# Editing a minibinder against a Streptomyces hemerythrin superfamily protein

Target, a hemerythrin superfamily protein from Streptomyces: MTIMPEGQRDALEVLTSDHREVERLFAAYQGSTDAEQRRQLIDRVTIALVQHAVAEEEYLYPALRTAIPHGDQVADAELARQSAVEETLNSLDDLNPAHERFEALVRQLMDEVSAHIRSEEDTIFPQLATHLSAEQRMGLGLHLLSAKRTAPTHPHPEAPDKPPLNKLINPGVALVDRVRDWLSGRTR

Starting binder: MFVENMTKKQFRDFLKRMFRWIKIYLKYYRRSRRRNDDDDSDDDEEFLESMIERFIRLIREFIERFR

Modelled complex:
């Protein structure tokens, strides 16, 4: 954990670092001619984007709603951009890299991610710098890092008390489904 | 903190989007397991567990405050 003092990092730096990492992965993809390596690079982009988007939707976008003028409208517009990215990632998930549509979908993903990055870095981040103090941005940065924390603090691979992932996914998915149905008015 | 300021509609939309993100991650995770890339799959499993646990906590918090 060479960056443990990162709990003192500005939220804008955390998010910008994520953007640069995705851009590096896209550049590596464009420089690769091996279909298996290209699939693996898109899988790495997928992981990075999911981790980034989840942190933004948990912490950044709610903060926008209260921190900046017209914050609800700004947050809703960014959520719409995230939905487009999510749909493109979902279409890529099951495609063979040799499929005719794979390259077109990767180009679409690059365009959508570029638009996301520009919207945040050119418009949203300057507004956050204006309306949040440095201390508030450090606090937000801590939450973003916590949500994205995937650095190996994982115990040894033989940690015997760790429950299988299946046991967490099934109950969690069922609970989420019930709450979603209740909220949509499909009840009871 | 996050749940404290959400409307019922906002929370419903949040759950729909989180479910879609989880679905994408799970498809990747299953592909990774079929390739037997065990070193990477431990980190992926840990992130997925953390994400699911956080979302379960947020749902419980929202339900408590909805009352």
């Amino acid at each position: 954990m060479t960056i443990m003092p990162e709990g003192q990092r500005d939220a804008l730096e955390v998010l910008t670092s994520d953007h640069r990492e995705v851009e590096r992965l896209f550049a590596a993809y464009q420089g690769s001619t091996d279909a298996e390596q290209r699939r693996q690079l898109i899988d790495r982009v997928t992981i990075a984007l999911v981790q980034h988007a989840v942190a933004e939707e948990e912490y950044l976008y709610p903060a926008l709603r209260t921190a900046i003028p017209h914050g609800d409208q700004v947050a809703d517009a960014e959520l719409a951009r995230q939905s487009a990215v999510e749909e493109t990632l979902n279409s890529l998930d099951d495609l063979n890299p040799a499929h005719e549509r794979f390259e077109a979908l990767v180009r679409q993903l690059m365009d959508e991610v570029s638009a996301h990055i520009r919207s945040e870095e050119d418009t949203i981040f300057p507004q956050l710098a204006t309306h949040l103090s440095a201390e508030q941005r450090m606090g937000l940065g801590l939450h973003l890092l916590s949500a994205k924390r995937t650095a190996p603090t994982h115990p040894h691979p033989e940690a015997p008390d760790k429950p299988p992932l299946n046991k967490l996914i099934n109950p969690g998915v069922a609970l989420v489904d019930r709450v979603r149905d209740w909220l949509s008015g499909r009840t009871r | 903190m996050f749940v404290e300021n959400m409307t019922k509609k906002q929370f419903r939309d949040f759950l729909k989007r989180m479910f879609r993100w989880i679905k994408i991650y799970l498809k990747y995770y299953r592909r990774s397991r079929r390739r037997n890339d065990d070193d990477d799959s431990d980190d992926d499993e840990e992130f997925l567990e953390s994400m699911i646990e956080r979302f379960i906590r947020l749902i419980r918090e929202f339900i408590e405050r909805f009352r």

All structures and binding outcomes here are computed predictions, not laboratory measurements.

## Mutant 1

Q: How does Ile24Thr + Glu49Gly bind compared with the starting binder?

A: Much more weakly, the model predicts, and in a different pose. Ile24, in the binder's first helix, rests against target Glu86 and Asn90, whereas threonine only grazes target Leu168. Glu49, in the second helix, forms a salt bridge with target Lys162 and touches Leu165 and Leu168; glycine keeps none of this and may also loosen the helix. The starting binder remains the parent sequence.

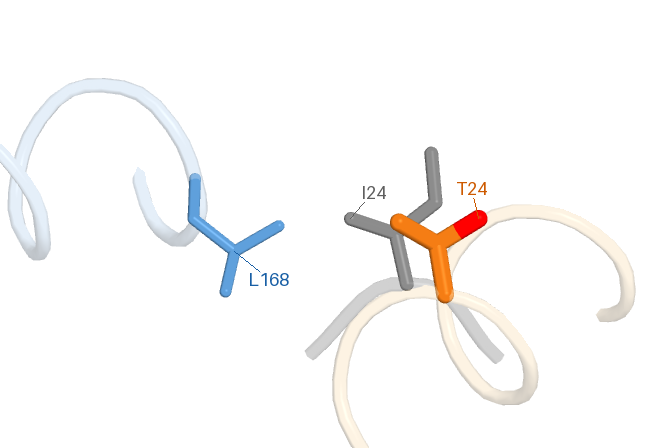
Ile24Thr near target Leu168, with the old binder overlaid on the new pose (old side chain gray, new orange, target residues blue). Dashes in these pictures mark polar contacts in a single prediction; the discussion ignores those that don't recur across predictions.

## Mutant 2

Q: Does Leu26Met + Asp43Glu improve, impair or maintain binding?

A: It improves predicted binding, and both edits are carried forward. In the second helix, binder Asp43 has no stable partner, but the longer glutamate reaches target Arg149 and forms a salt bridge. That plausibly outweighs two losses: Met26 gives up leucine's contact with target Ile169, and binder Glu49 loses its bridge to target Lys162.

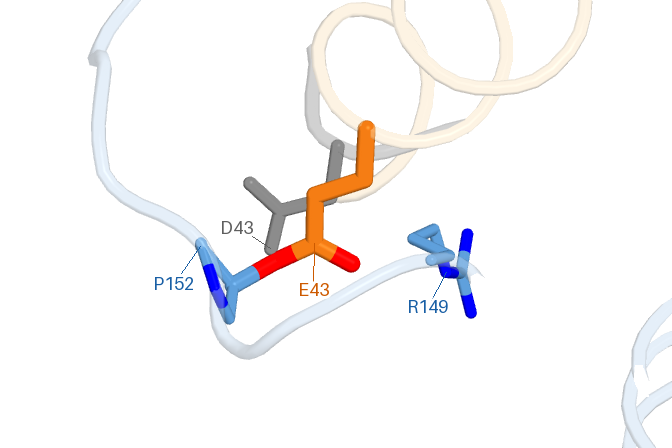
Asp43Glu with target Arg149 and Pro152.

## Mutant 3

Q: How does Leu15Arg + Ser41Met + Ile59Thr rate as a modification?

A: Very harmful, by prediction, so the parent sequence stays. No reliable pose emerges, leaving only the old contacts to reason from. Binder Leu15 brushes target Val179 and Leu183, Ile59 lies against Val179, and Ser41 has no lasting contact. A charged arginine and a small, polar threonine probably suit this hydrophobic patch poorly.

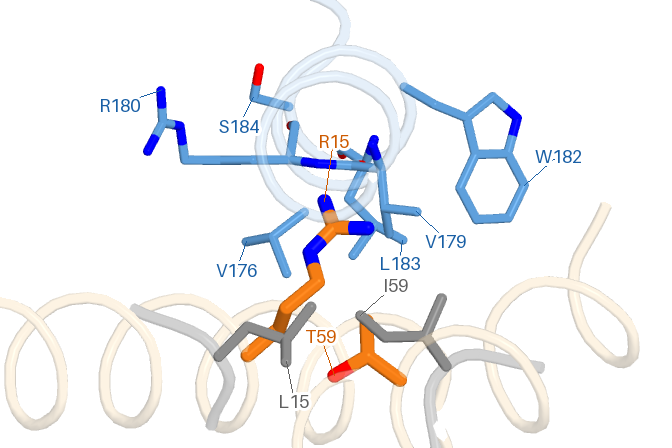
Ile59Thr and Leu15Arg overlaid on the parent pose, near target Val179 and Leu183.

## Mutant 4

Q: Is Ile24Ser + Lys27Arg worth synthesizing for tighter binding?

A: No, it is predicted to bind far worse and is dropped. Binder Ile24 sits among target Val50, Glu86, Leu89 and Asn90, while Lys27 touches target Asp93 and pairs with Asp94. The mutant cannot be placed confidently. Arginine preserves the positive charge, so losing isoleucine's nonpolar bulk is the likelier cause, though the edits are not tested separately.

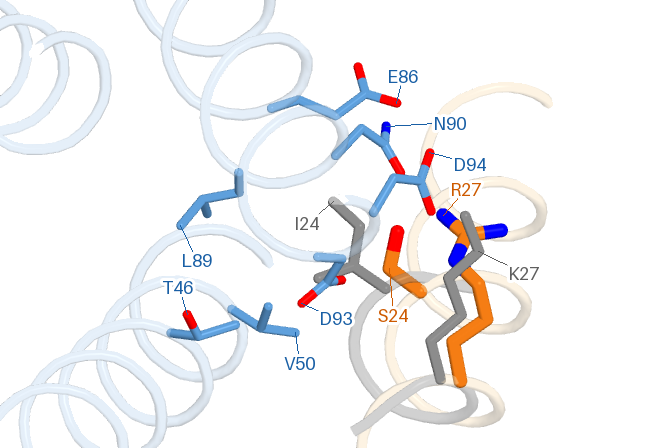
Ile24Ser and Lys27Arg overlaid on the parent pose, near target Val50, Glu86, Asp93 and Asp94.

## Mutant 5

Q: How does Phe19Leu + Tyr28Asp bind relative to the parent sequence?

A: Far more weakly in the prediction, and neither edit is kept. Binder Phe19 has no consistent contact in this parent, but Tyr28 lies against target Asp43 and Ile47. Aspartate would remove that ring and bring a negative charge toward another, which may explain why no dependable pose is found.

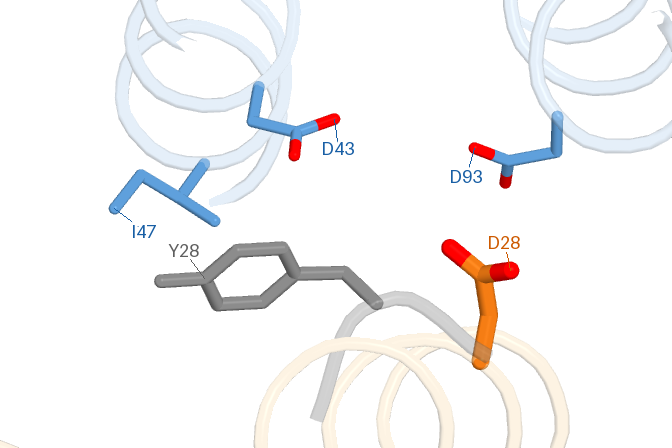
Tyr28Asp overlaid on the parent pose, near target Asp43, Ile47 and Asp93.

## Mutant 6

Q: What is the likely effect of Phe47Tyr on binding?

A: A predicted improvement, making this the new parent sequence. The ring, in the second helix, keeps its contacts with target Gln51 and Lys148 and adds Arg149. Tyrosine's hydroxyl plausibly suits these polar neighbours, although no hydrogen bond is seen. Elsewhere, binder Met6, Gln10 and Arg31 gain contacts with target Pro62, Arg65 and Asp93 respectively, while binder Arg54 stops packing against target Glu58.

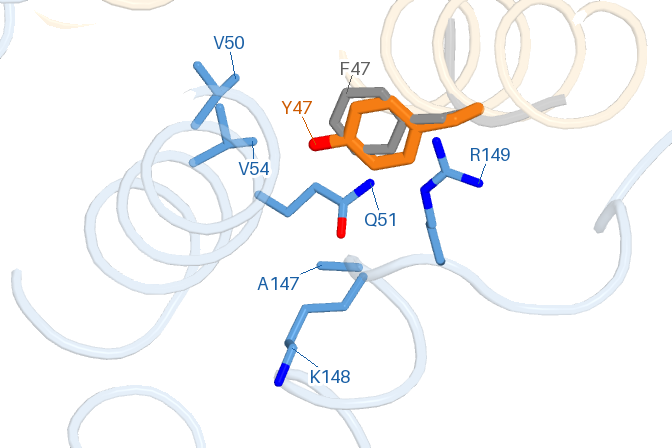
Phe47Tyr near target Gln51, Lys148 and Arg149, with the old binder overlaid on the new pose.

## Mutant 7

Q: Is Ser41Ala beneficial, harmful or neutral?

A: Most likely neutral, according to the model, and it is not adopted. Neither serine nor alanine at this second-helix position engages the target, so removing the hydroxyl costs no contact.

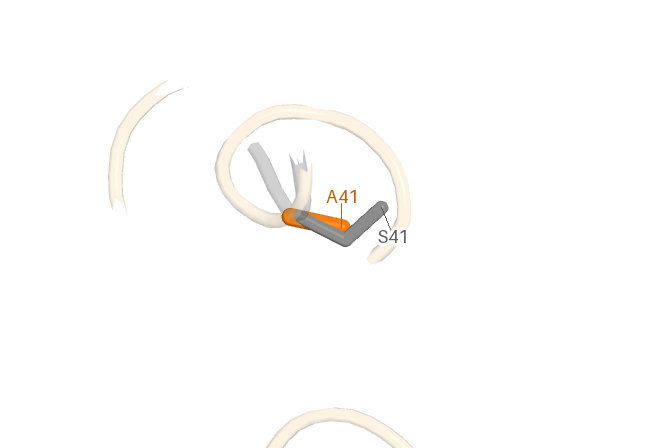
Ser41Ala, with no target residue close enough to draw.

## Mutant 8

Q: Would Asp13Gln + Arg17Ala be worth making for a tighter binder?

A: No, predicted binding is much worse, and the parent sequence stands. Binder Asp13 has no regular partner, but Arg17 forms a salt bridge with target Glu57 and hydrogen bonds to Ser83 and the backbone of Leu79. Alanine can do none of this, a probable reason the mutant has no trustworthy pose.

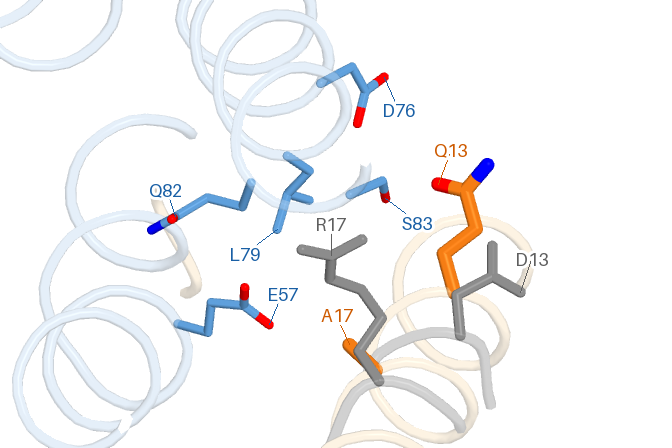
Arg17Ala and Asp13Gln overlaid on the parent pose, near target Glu57, Leu79 and Ser83.

## Mutant 9

Q: How does Ile52Leu + Glu53Val compare with the parent sequence?

A: It is predicted to bind about equally and is not kept. Binder Ile52 has no stable contact and Glu53 only skims target Lys162; both replacements just brush target Leu168, probably too lightly to matter. Binder Arg54 and Phe55 pick up target Glu58 and Val54 respectively, while binder Arg31 stops packing against target Asp93.

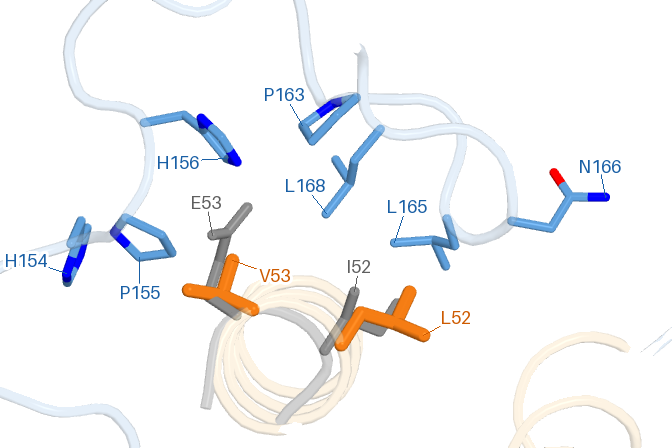
Ile52Leu and Glu53Val near target Leu165, Asn166 and Leu168.

## Mutant 10

Q: Does Arg30Lys + Arg33Val raise, lower or maintain affinity?

A: It roughly maintains predicted affinity, so the parent sequence is unchanged. These first-helix positions make no lasting target contact before or after. Binder Arg54 and Phe55 again gain packing and Arg31 loses some, with no evident net effect.

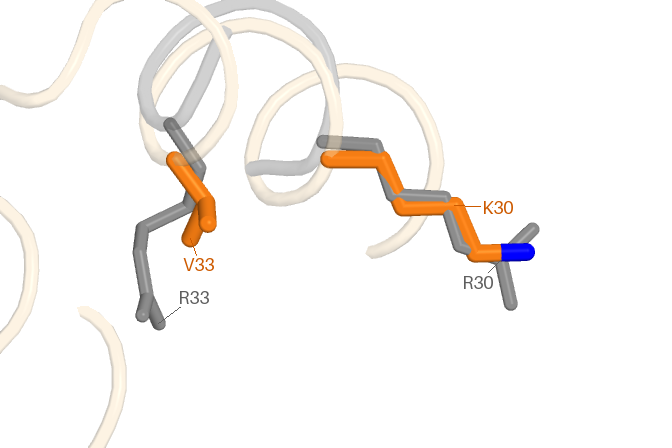
Arg30Lys and Arg33Val, with the old binder overlaid on the new pose and no target residue close enough to draw.

## Mutant 11

Q: How should Arg17Glu + Ile24Ser + Tyr47Thr be rated?

A: As strongly harmful to predicted binding; it is discarded. With no credible pose, the explanation is inferred. Glutamate at binder position 17 would face target Glu57 with a like charge, serine would shrink the contact with target Val50, Glu86 and Leu89, and threonine would remove the ring from target Gln51, Lys148 and Arg149. Their shares cannot be separated.

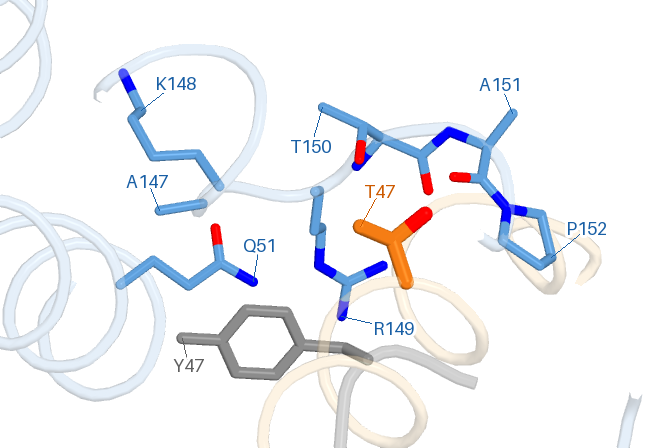
Tyr47Thr overlaid on the parent pose, near target Gln51, Lys148 and Arg149.

## Mutant 12

Q: If tighter binding is the goal, is Phe2Gly + Arg20Lys worth synthesizing?

A: Probably yes: it is predicted to bind better and becomes the parent sequence. The contacts do not explain why. Phe2, in the binder's opening loop, lies against target Tyr59, Leu140 and His143, while glycine merely skirts Glu58, Tyr59 and Pro62. Lys20 touches target Glu86 as arginine does. Binder Arg17 loses its hydrogen bond to target Leu79, and binder Lys23 approaches the like-charged target Arg180.

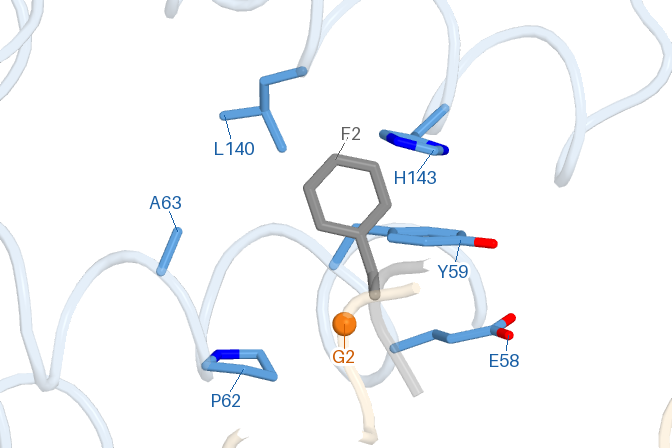
Phe2Gly near target Tyr59, Pro62, Leu140 and His143.

## Mutant 13

Q: How does Met1Phe bind next to the parent sequence?

A: About the same, the model suggests, so methionine stays. Binder Met1 only grazes target Tyr59, whereas phenylalanine settles against Tyr59, Gly139, Leu140 and His143. Binder Leu15 loses target Leu183, and Lys23 no longer sits close to target Arg180. As with the previous mutant, a ring on this loop appears dispensable.

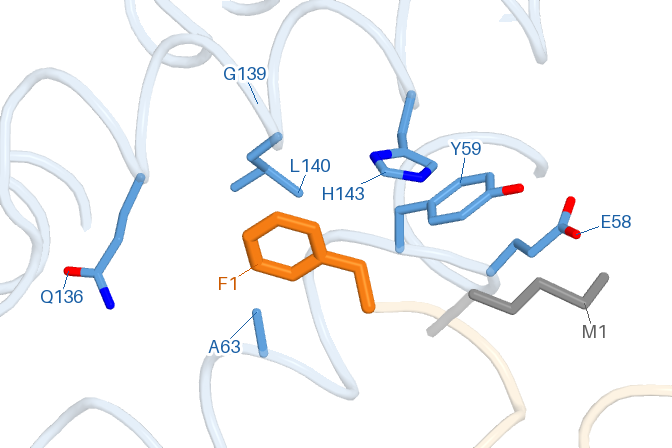
Met1Phe with target Tyr59, Gly139, Leu140 and His143.

## Mutant 14

Q: Does Tyr29Leu + Asp42Glu + Leu58Tyr help, hurt or preserve binding?

A: It is predicted to help, and all three edits are carried forward. In the second helix, binder Leu58 hardly reaches target Glu58, but tyrosine lies against it and forms a hydrogen bond, a plausible source of the gain. Leu29 gives up tyrosine's contacts with target Leu165 and Ile169, and binder Leu48 also loses Leu165. Binder position 42 has no stable partner either way.

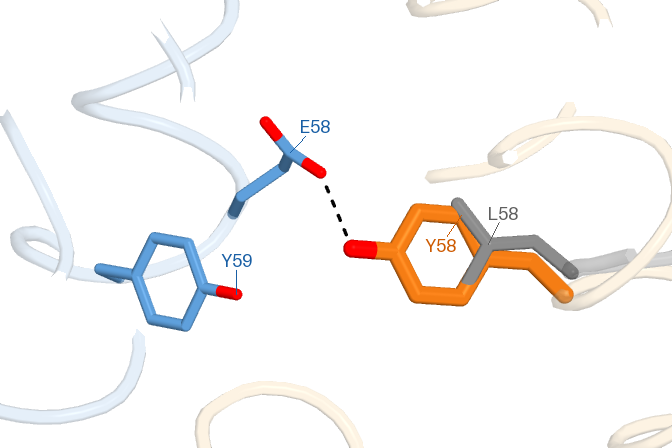
Leu58Tyr with target Glu58 and Tyr59.

## Mutant 15

Q: What kind of modification is Phe19Tyr + Glu49Gln for binding?

A: A very harmful one in the prediction, and it is set aside. In this parent, binder Phe19 lies against target Val176, Asp177 and Arg180, and Glu49 again bridges to target Lys162 beside Leu165 and Leu168. The mutant has no reliable pose. The added hydroxyl may fit poorly, or neutralizing the glutamate may cost its salt bridge.

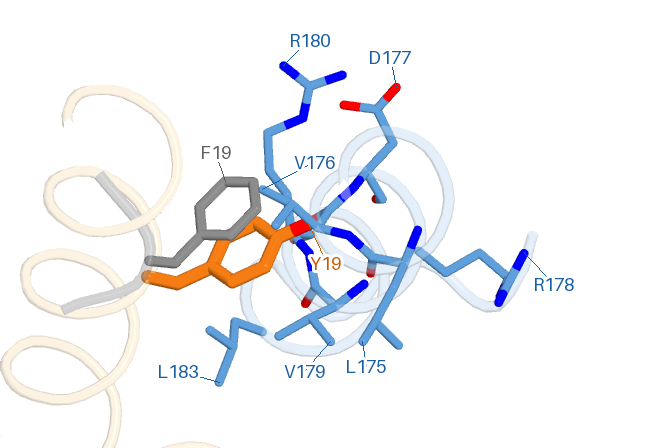
Phe19Tyr overlaid on the parent pose, near target Val176, Asp177 and Arg180.

## Mutant 16

Q: Does Glu45Asn + Arg67Leu merit synthesis in pursuit of tighter binding?

A: No, it is expected to bind far worse and is not retained. Binder Glu45 touches target Leu165, the terminal Arg67 has no regular partner, and the mutant cannot be positioned with confidence. Asparagine is shorter and less favorable in helices, but the contacts alone do not explain so large a drop.

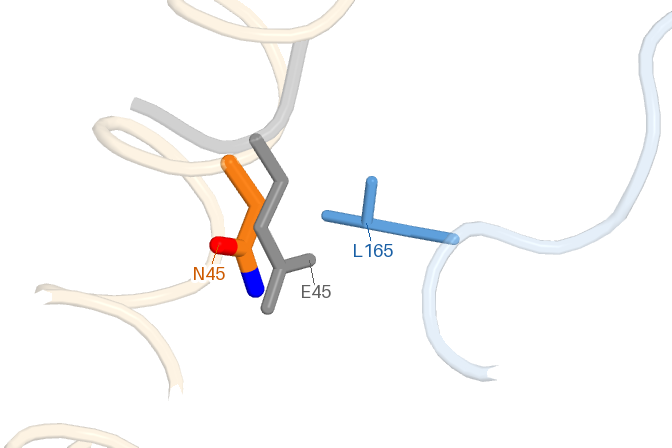
Glu45Asn overlaid on the parent pose, near target Leu165.

## What this target wants from a binder

The best design is mutant 14, predicted to bind far better than the start, with a confidently modelled interface. It carries Phe2Gly + Arg20Lys + Leu26Met + Tyr29Leu + Asp42Glu + Asp43Glu + Phe47Tyr + Leu58Tyr.

Final sequence: MGVENMTKKQFRDFLKRMFKWIKIYMKYLRRSRRRNDDDDSEEDEEYLESMIERFIRYIREFIERFR

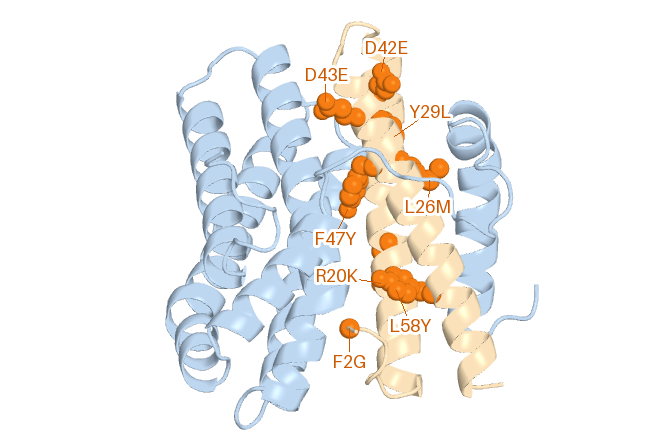
The final complex, with the target pale blue, the binder pale orange and side chains that differ from the start as orange spheres.

The predictions favor bulky side chains along the first helix: binder Trp21, Ile24, Tyr25 and Tyr28 cover the surface around target Ile47, Val50 and Val54. Hydrophobic binder Leu15, Phe19, Phe55, Ile59 and Phe62 meet the stretch from target Val176 to Leu183.

They also favor complementary charges. Binder Arg17 pairs with target Glu57, Lys27 with Asp94, Arg31 with Asp43 and Asp93, and Arg54 with Glu58. Acidic binder Glu43 and Asp44 meet target Arg149, and Glu49 meets Lys162. Tyrosines suit binder positions 47 and 58, beside polar target residues; only Phe47Tyr is shown to improve predicted binding on its own.

The predictions argue against small polar residues at binder position 24, removing Arg17 or the charge of Glu49, an acid at 28, and polar groups in the hydrophobic patch, though each warning comes from combined edits. Added packing at position 1 and the neutral changes at 30, 33, 41, 52 and 53 offer no predicted gain.